The target is a DUF523 domain-containing protein: MSQRSRRVAVLAHCHLNVNTKVLGLAEYAGVRREVVLPLLEAGVGIVQLPCPEATYLGMRRWGMTREQYDVSAYRRHCERILEPTIDTLVALADDTCVIEVVLGVDGSPNCGVTRTCFGYAGGEIEALFAAGDSPRATDAPTAGVFMEVLRTLLADAGLDVVFRGVDEGVADA

The starting antibody Fv, numbered sequentially along each chain: VH: QVQLVQSGAEVKKPGASVKVSCKASGYDFTWYYIHWVRQAPGQGLEWMGYIVPDNGTTKYNEKFKGKATMTSDTSASTAYMELSSLRSDDTAVYYCARNGKGINSFGYWGQGTTVTVSS VL: DIVMTQSPSTLSASVGDRVTITCKASQSVRKRLAWYQQKPGKAPKLLISDASTLQSGVPSRFSGSGSGTEFTLTISSLQPDDFATYFCQQYRSATRTFGQGTKLEIK

Co-folded model of the target and the binder:
Amino acid sequence: MSQRSRRVAVLAHCHLNVNTKVLGLAEYAGVRREVVLPLLEAGVGIVQLPCPEATYLGMRRWGMTREQYDVSAYRRHCERILEPTIDTLVALADDTCVIEVVLGVDGSPNCGVTRTCFGYAGGEIEALFAAGDSPRATDAPTAGVFMEVLRTLLADAGLDVVFRGVDEGVADA
Amino acid sequence: QVQLVQSGAEVKKPGASVKVSCKASGYDFTWYYIHWVRQAPGQGLEWMGYIVPDNGTTKYNEKFKGKATMTSDTSASTAYMELSSLRSDDTAVYYCARNGKGINSFGYWGQGTTVTVSS
Amino acid sequence: DIVMTQSPSTLSASVGDRVTITCKASQSVRKRLAWYQQKPGKAPKLLISDASTLQSGVPSRFSGSGSGTEFTLTISSLQPDDFATYFCQQYRSATRTFGQGTKLEIK
Repeated sequence: MSQRSRRVAVLAHCHLNVNTKVLGLAEYAGVRREVVLPLLEAGVGIVQLPCPEATYLGMRRWGMTREQYDVSAYRRHCERILEPTIDTLVALADDTCVIEVVLGVDGSPNCGVTRTCFGYAGGEIEALFAAGDSPRATDAPTAGVFMEVLRTLLADAGLDVVFRGVDEGVADA
Repeated sequence: QVQLVQSGAEVKKPGASVKVSCKASGYDFTWYYIHWVRQAPGQGLEWMGYIVPDNGTTKYNEKFKGKATMTSDTSASTAYMELSSLRSDDTAVYYCARNGKGINSFGYWGQGTTVTVSS
Repeated sequence: DIVMTQSPSTLSASVGDRVTITCKASQSVRKRLAWYQQKPGKAPKLLISDASTLQSGVPSRFSGSGSGTEFTLTISSLQPDDFATYFCQQYRSATRTFGQGTKLEIK
């Protein structure tokens, strides 16, 4: 028959290109080998998600929390940048491909699946540093904003796709 | 091999609630959605919704919002569906189902749980 | 919701007959259509996925065809084990919907 596997995995942008992470937060050189190599060896095709943060705020953005992203305009941005991805996944599914998994980045306010960065209450940045306080970022057991939008768009297209989170430092342990 | 084993038949009075269980085995429970489908006596099949066991996300058919509550326990590999404020027209067989490998149709079904609501 | 309409609702046939069951969708479901067989007191059994893909362990006398809005299930030579109710189901949309069923009875 055909050599195509008809197996597809969807990866958060950073798994295939960490250079879009907030400056100073990258923990590997480019591609997350521990995530990608098993997929390559199994003949699984990869669809890379766009980076919602870099395409909205650019590379000189602050590390931010889920609450800061959870606004209507940003959610519409996520929907817009996902249109080509959704179209691709629907076309693949219509040709009997299996979308096996969406691999997120747990801890990310956008790409987390089971954990996100959470807890910023807002306020003037100078006042936070002047008081010796810093915004507290903790992990919350919730999905990231981008992953919520993606899951909704997939569900609307009748695609029941499993989401799995990968910890940013899990391969180092 | 994949198995979905449901809890036994229930007889309830109107206004009561019932919780149906669906225990999964033979695969990683967190890799697949669990769907619920009902079949009233002598009638066809109706999709009720699904749960994502990994994080508890649910989607309900609008017809069953407020009637059904779906939960799961990943440590027990078990999905649950609770029906509240039962009425006689909730009498049906309730199935849990899972996608088949490589397809979004339902390749695996529980044996069904008969819920009878009578005064 | 995408409405799935099956015809006929009931079909009487004899062993050896060729049987065709039709399913129409209210809007295109592409190839995202399944056929199920259900015997009394039992859960549905998946026969065909993606309109025409026969599932493992299903006899080759079963076949499916169609795309878009019109689909058929064909049993080429009816066997005693085939007397059951048949359902089509679309999974193109979030809300899955089933046809009302076709009961296949012995003549």

Every structure and binding effect here is a computer prediction rather than a measurement.

What does heavy-chain Y33->E / light-chain D50->G do to the starting design, our first incumbent? The pair scores far below it. Heavy-chain Y33 rests against target D160 and V161 and hydrogen-bonds to R151 and the V161 backbone, while light-chain D50 only grazes target T96. The variant cannot be placed reliably. Trading a ring for an acid near target D160 is a plausible cost, but the two replacements cannot be judged separately.

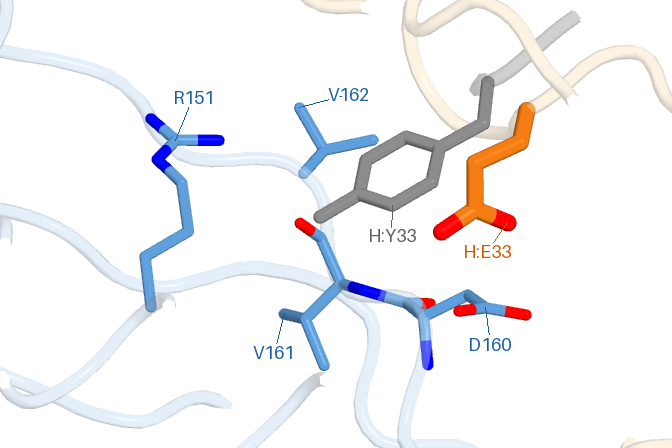
Heavy-chain Y33->E, with the old side chain gray, the new one orange, and target R151, D160, V161 and V162 blue. Only one of the repeated predictions is pictured each time, with dashes for its possible hydrogen bonds; some don't hold up in repeat predictions, and the text doesn't count them.

How does light-chain K31->Q fare alone? It scores below the incumbent. The lysine has no steady target contact and the glutamine's position is uncertain, so contacts do not explain the result.

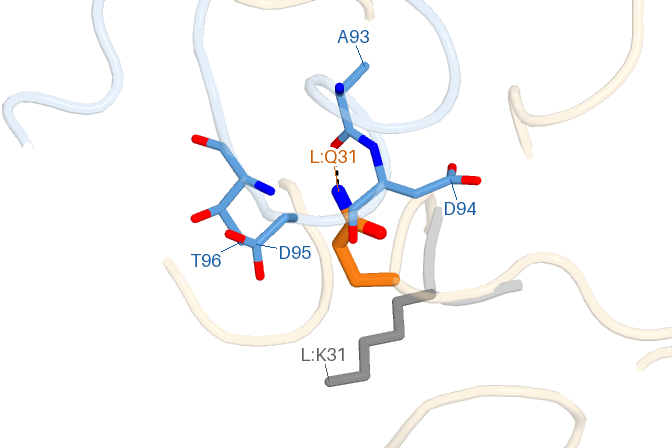
Light-chain K31->Q beside target A93, D94, D95 and T96.

What about heavy-chain T57->E? This replacement is predicted to stabilize the complex greatly, and the variant becomes the incumbent. Threonine scarcely reaches target R151, whereas the longer, negatively charged glutamate lies against it and forms a salt bridge. That pairing apparently outweighs the hydrogen bond from heavy-chain Y33 and the packing from heavy-chain V52 that the same arginine loses. Elsewhere, heavy-chain N104 gains a hydrogen bond to the target G158 backbone, and light-chain R92 settles against target D94.

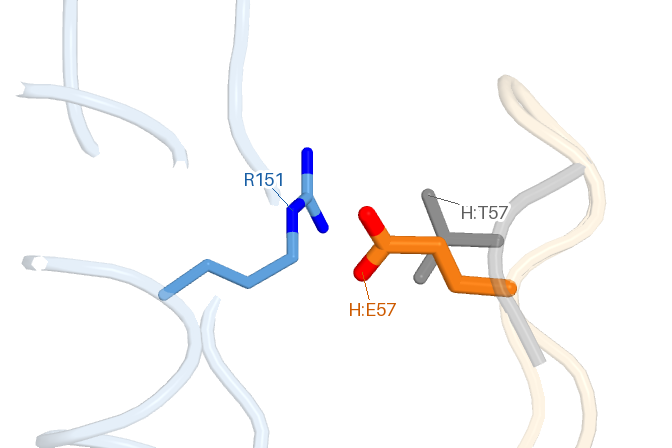
Heavy-chain T57->E with target R151.

Where does light-chain R96->Y land? It scores far below the new incumbent. The arginine forms a salt bridge with target D160, which a neutral tyrosine cannot reproduce. No dependable structure emerges, but this lone replacement suggests that the charge pair matters.

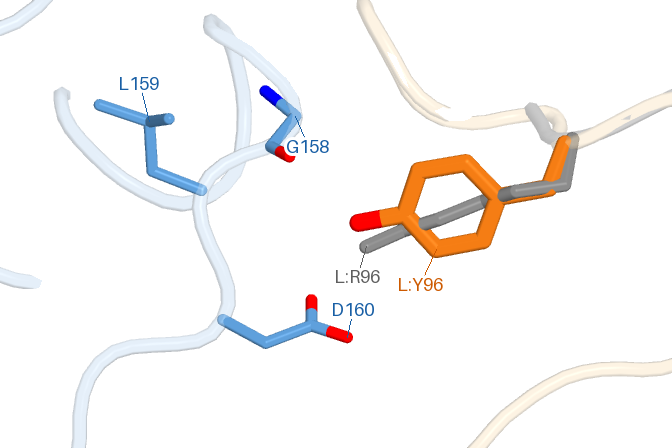
Light-chain R96->Y, overlaid on the earlier pose, with target G158, L159 and D160.

What follows from heavy-chain Y33->M / light-chain D50->E? Together they are predicted to destabilize the complex severely, and their contacts are unresolved. Methionine lacks the ring and hydroxyl of the tyrosine, which lies against target D160 and V161 and bonds to the latter's backbone. Glutamate lengthens a side chain that now sits against target T96. Either change could spoil the fit.

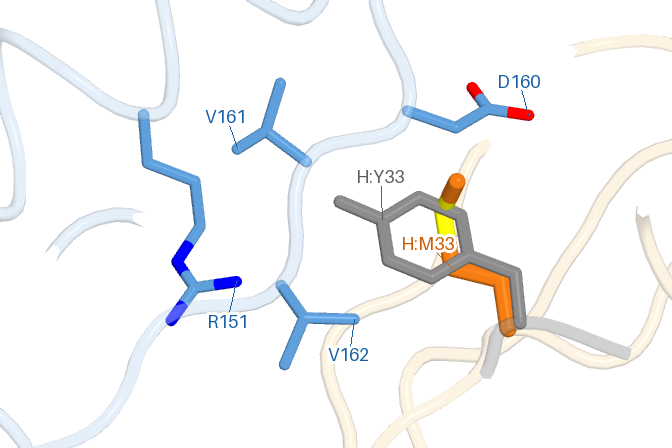
Heavy-chain Y33->M, laid onto the earlier pose, with target R151, D160, V161 and V162.

How would you rank light-chain Y91->F / R96->L? This round scores far below the incumbent and gives no trustworthy binding arrangement. Phenylalanine removes a hydroxyl from a residue that merely brushes target G158, while leucine removes the charge paired with target D160. The lost charge is the likelier cause, given the earlier light-chain R96->Y result.

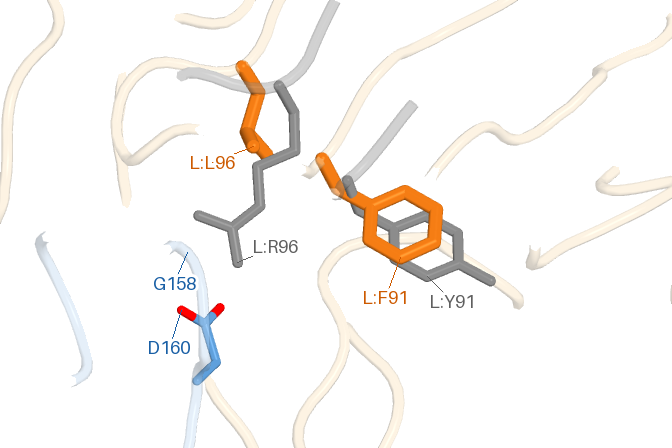
Light-chain Y91->F / R96->L beside target G158 and D160.

What happens with heavy-chain G102->Y / light-chain R30->S? The variant scores above the incumbent and takes its place. Glycine only skims target V98 and I99, but tyrosine offers a broad ring, lying against target R7 and E100 and hydrogen-bonding to R7. The small serine keeps the arginine's packing against target D94 and adds a hydrogen bond to it.

Other positions adjust too. Heavy-chain N99 gains a hydrogen bond to target D160, and light-chain K31 a salt bridge with target D95. Heavy-chain N104 loses its packing against target D160 and its bonds to the G158 and D160 backbones. The credit belongs to the pair.

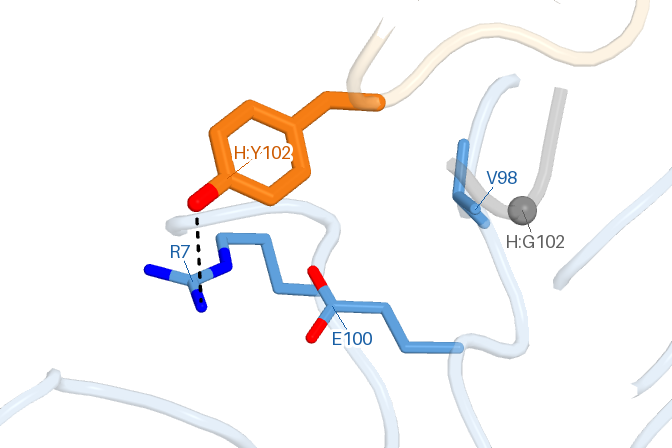
Heavy-chain G102->Y with target R7, V98 and E100, the old binder laid onto the new pose.

Which way does heavy-chain N55->H / light-chain D50->S move things? It is predicted to destabilize the complex markedly. The asparagine has only a glancing contact with target R151, and the aspartate rests against target T96. Histidine adds bulk and serine removes a charge, but without a reliable structure these modest contacts do not explain so large a drop.

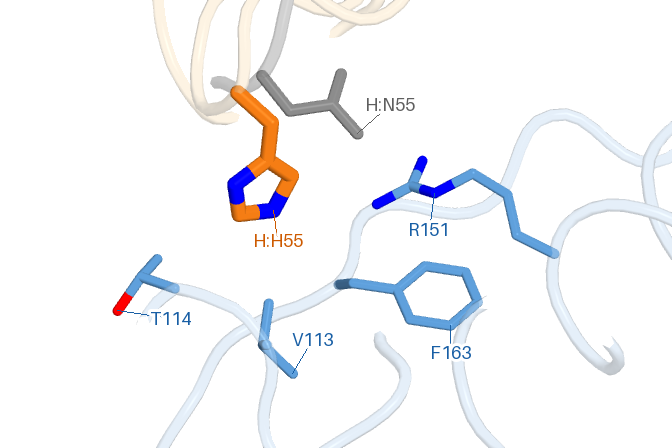
Heavy-chain N55->H near target V113, T114, R151 and F163.

And heavy-chain N104->Y / light-chain R92->K? This pair is predicted to stabilize the complex and is carried forward. The asparagine's hydrogen bond to the target C97 backbone gives way to one from tyrosine to the I99 backbone, and the new side chain nestles against target V98, L159 and D160. An aromatic ring plausibly suits this partly hydrophobic patch.

The lysine retains the salt bridge with target D94, though not the packing. Light-chain R32 now presses against that aspartate and bonds to the target G158 backbone, while heavy-chain Y102 loses its hydrogen bond to target R7. Neither replacement is tested alone.

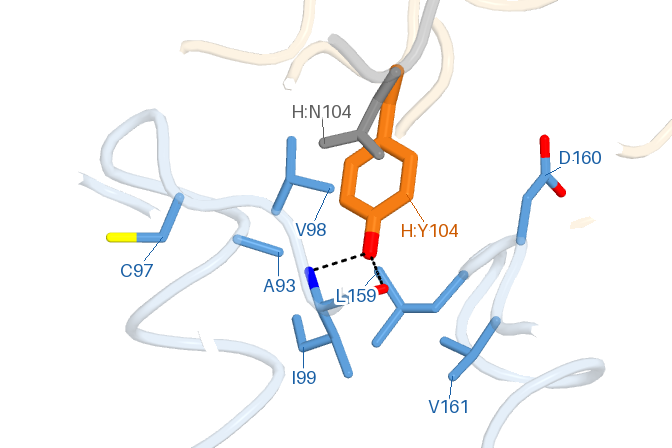
Heavy-chain N104->Y among target C97, V98, I99, L159 and D160.

What should we expect of heavy-chain I103->R / light-chain R96->S? The result scores far below the incumbent, with no clear placement on the target. The isoleucine hardly meets target V98, but light-chain R96 bridges to target D160, leans on G158 and bonds to its backbone. Serine is short and neutral, and an arginine added on the heavy chain apparently does not compensate.

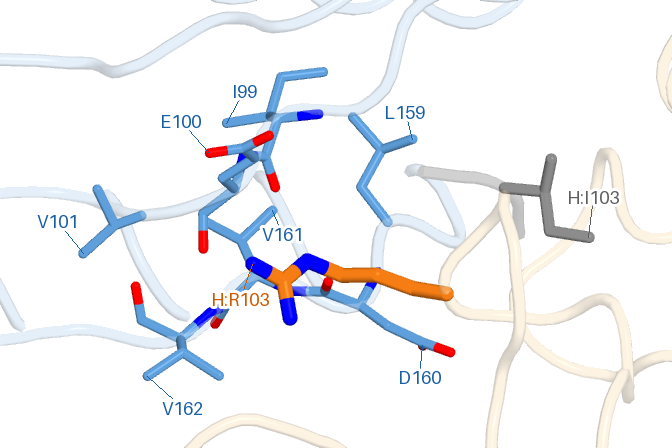
Heavy-chain I103->R, overlaid on the earlier pose, with target I99 to V101 and L159 to V162.

What does heavy-chain D54->E change? It scores about level with the incumbent, which stays. Aspartate forms a salt bridge with target R164, while the longer glutamate pairs with target R151 instead. Exchanging one arginine partner for another seems an even trade.

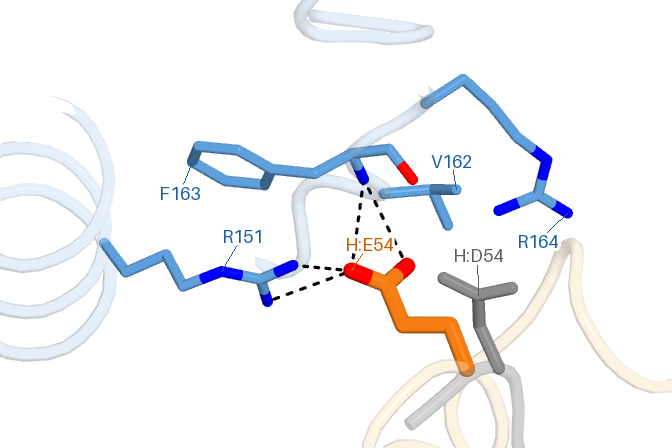
Heavy-chain D54->E with target R151, V162, F163 and R164.

How does heavy-chain N55->W / Y104->M compare? It scores far below the incumbent, and its geometry is uncertain. Tryptophan puts a large ring where asparagine just grazes target R151. Methionine removes the tyrosine that covers target V98, L159 and D160 and bonds to the I99 backbone. Crowding, lost contacts or both could be responsible.

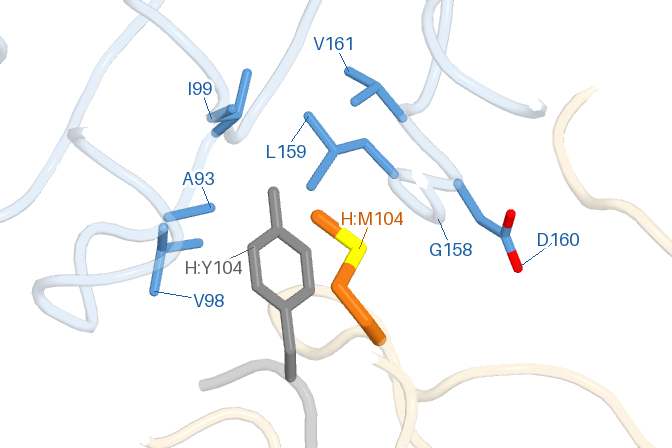
Heavy-chain Y104->M beside target V98, I99, L159 and D160.

What if the round brings heavy-chain Y33->F / Y104->R? The pair is predicted to destabilize the complex greatly. Phenylalanine keeps a ring that could still lie against target D160, V161 and V162, but has no hydroxyl to offer the V161 backbone. Arginine puts a flexible, charged group where a ring meets target V98 and L159. Both explanations are tentative, since the new contacts cannot be assigned.

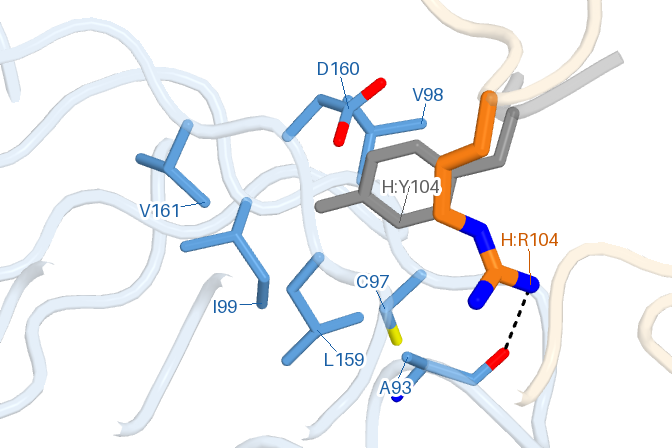
Heavy-chain Y104->R with target V98, I99, L159 and D160.

Where would you place heavy-chain W31->Q / Y33->T? It scores far below the incumbent. The tryptophan spreads over target V101, V162 and R164, and the tyrosine covers the adjoining stretch from D160 to V162. The variant has no convincing pose, but smaller polar side chains would probably leave much of that surface uncovered.

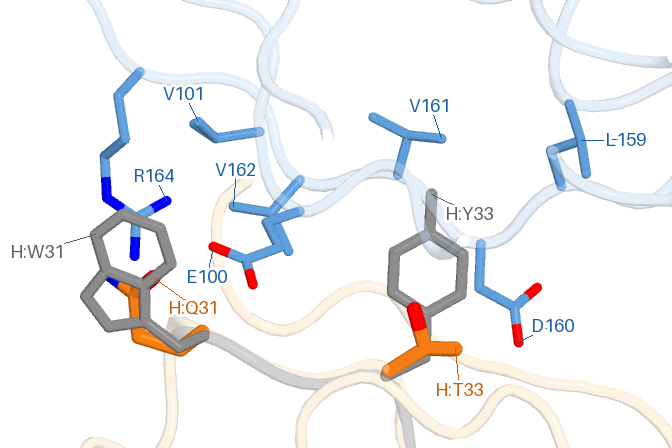
Heavy-chain W31->Q / Y33->T, laid onto the earlier pose, with target V101, D160, V161, V162 and R164.

What comes of heavy-chain Y102->S / light-chain R32->L? These replacements are predicted to destabilize the complex sharply, leaving its arrangement in doubt. Serine is probably too small to match the tyrosine's contact with target R7 and E100. Leucine might lie against target A93 and D94 as the arginine does, but its side chain can neither bridge to D94 nor bond to the G158 backbone.

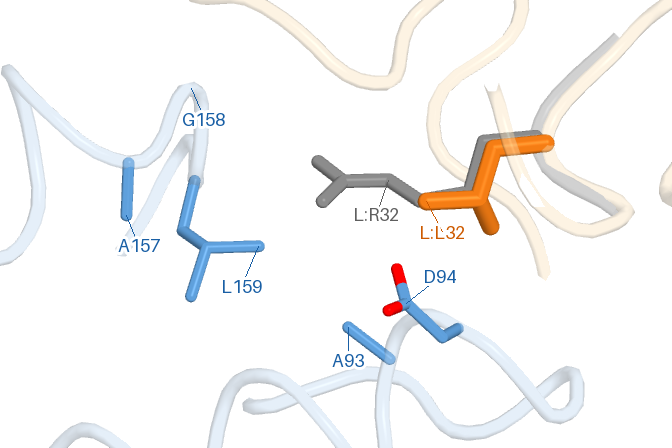
Light-chain R32->L, overlaid on the earlier pose, with target A93, D94, A157, G158 and L159.

How about light-chain D50->H by itself? It scores below the incumbent. Histidine still rests against target T96, and heavy-chain E57 gains packing against target R151. However, light-chain K31 loses its salt bridge with target D95, and light-chain R32 its bond to the target G158 backbone. The aspartate may help position these basic neighbours.

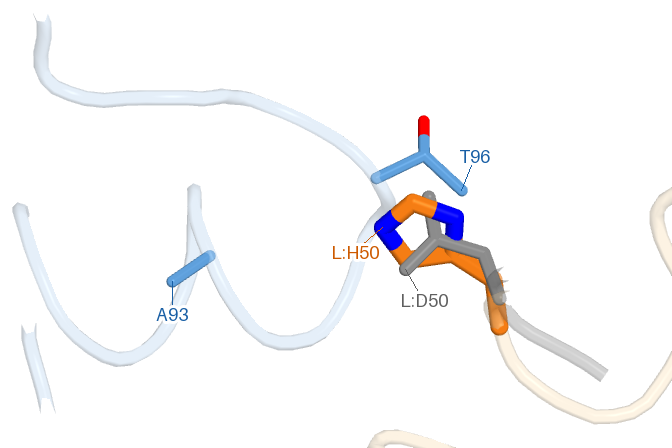
Light-chain D50->H beside target A93 and T96.

What is the effect of heavy-chain D54->E / light-chain R96->H? The combination scores far below the incumbent and cannot be positioned with confidence. Since the glutamate alone makes little difference, suspicion falls on the histidine. Shorter than arginine and mostly neutral, it is unlikely to preserve the salt bridge with target D160 or the contacts with G158.

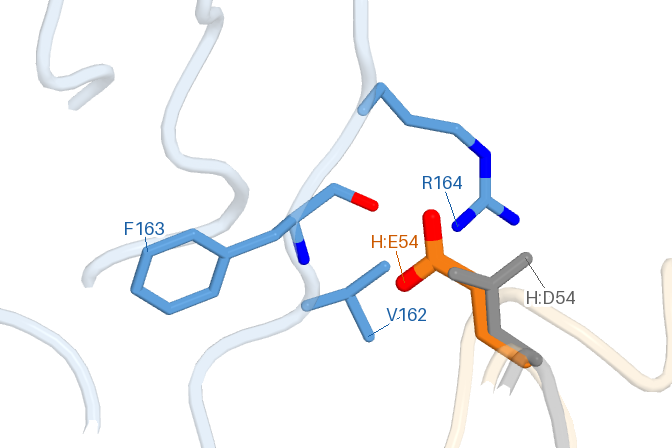
Heavy-chain D54->E, laid onto the earlier pose, with target V162, F163 and R164.

The best design overall carries heavy-chain T57->E / G102->Y / N104->Y and light-chain R30->S / R92->K, and scores far above the start: VH: QVQLVQSGAEVKKPGASVKVSCKASGYDFTWYYIHWVRQAPGQGLEWMGYIVPDNGETKYNEKFKGKATMTSDTSASTAYMELSSLRSDDTAVYYCARNGKYIYSFGYWGQGTTVTVSS VL: DIVMTQSPSTLSASVGDRVTITCKASQSVSKRLAWYQQKPGKAPKLLISDASTLQSGVPSRFSGSGSGTEFTLTISSLQPDDFATYFCQQYKSATRTFGQGTKLEIK

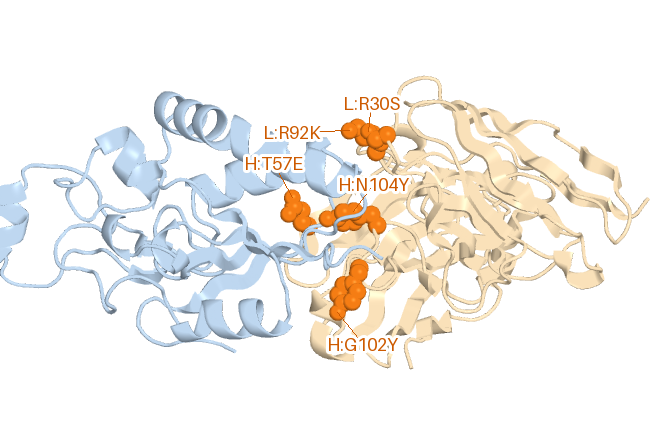
The whole final complex, with the target pale blue, the binder pale orange and side chains that differ from the start as orange spheres.

So what does this target want from a binder? The predictions favor complementary charges. Target D160 calls for arginine at light-chain 96, supported by hydrogen bonds from heavy-chain H35 and N99. Target D94 is met by light-chain R32, K92 and the small polar S30, and target D95 by light-chain K31. The target's R151 and R164 suit acids: glutamate at heavy-chain 57, the clearest individual gain, and aspartate at heavy-chain 54, where glutamate does about as well.

The predictions also favor heavy-chain aromatics: W31 over target V101, V162 and R164, Y102 against target R7 and E100, and Y33 and Y104 combining packing with hydrogen bonds to the target backbone at V161 and I99.

They argue against replacing light-chain R96, and against disturbing light-chain K31 or D50, modest though their contacts can look. Removing the heavy-chain aromatics or light-chain R32, or enlarging heavy-chain N55, also appears unfavorable, although that evidence comes only from paired replacements.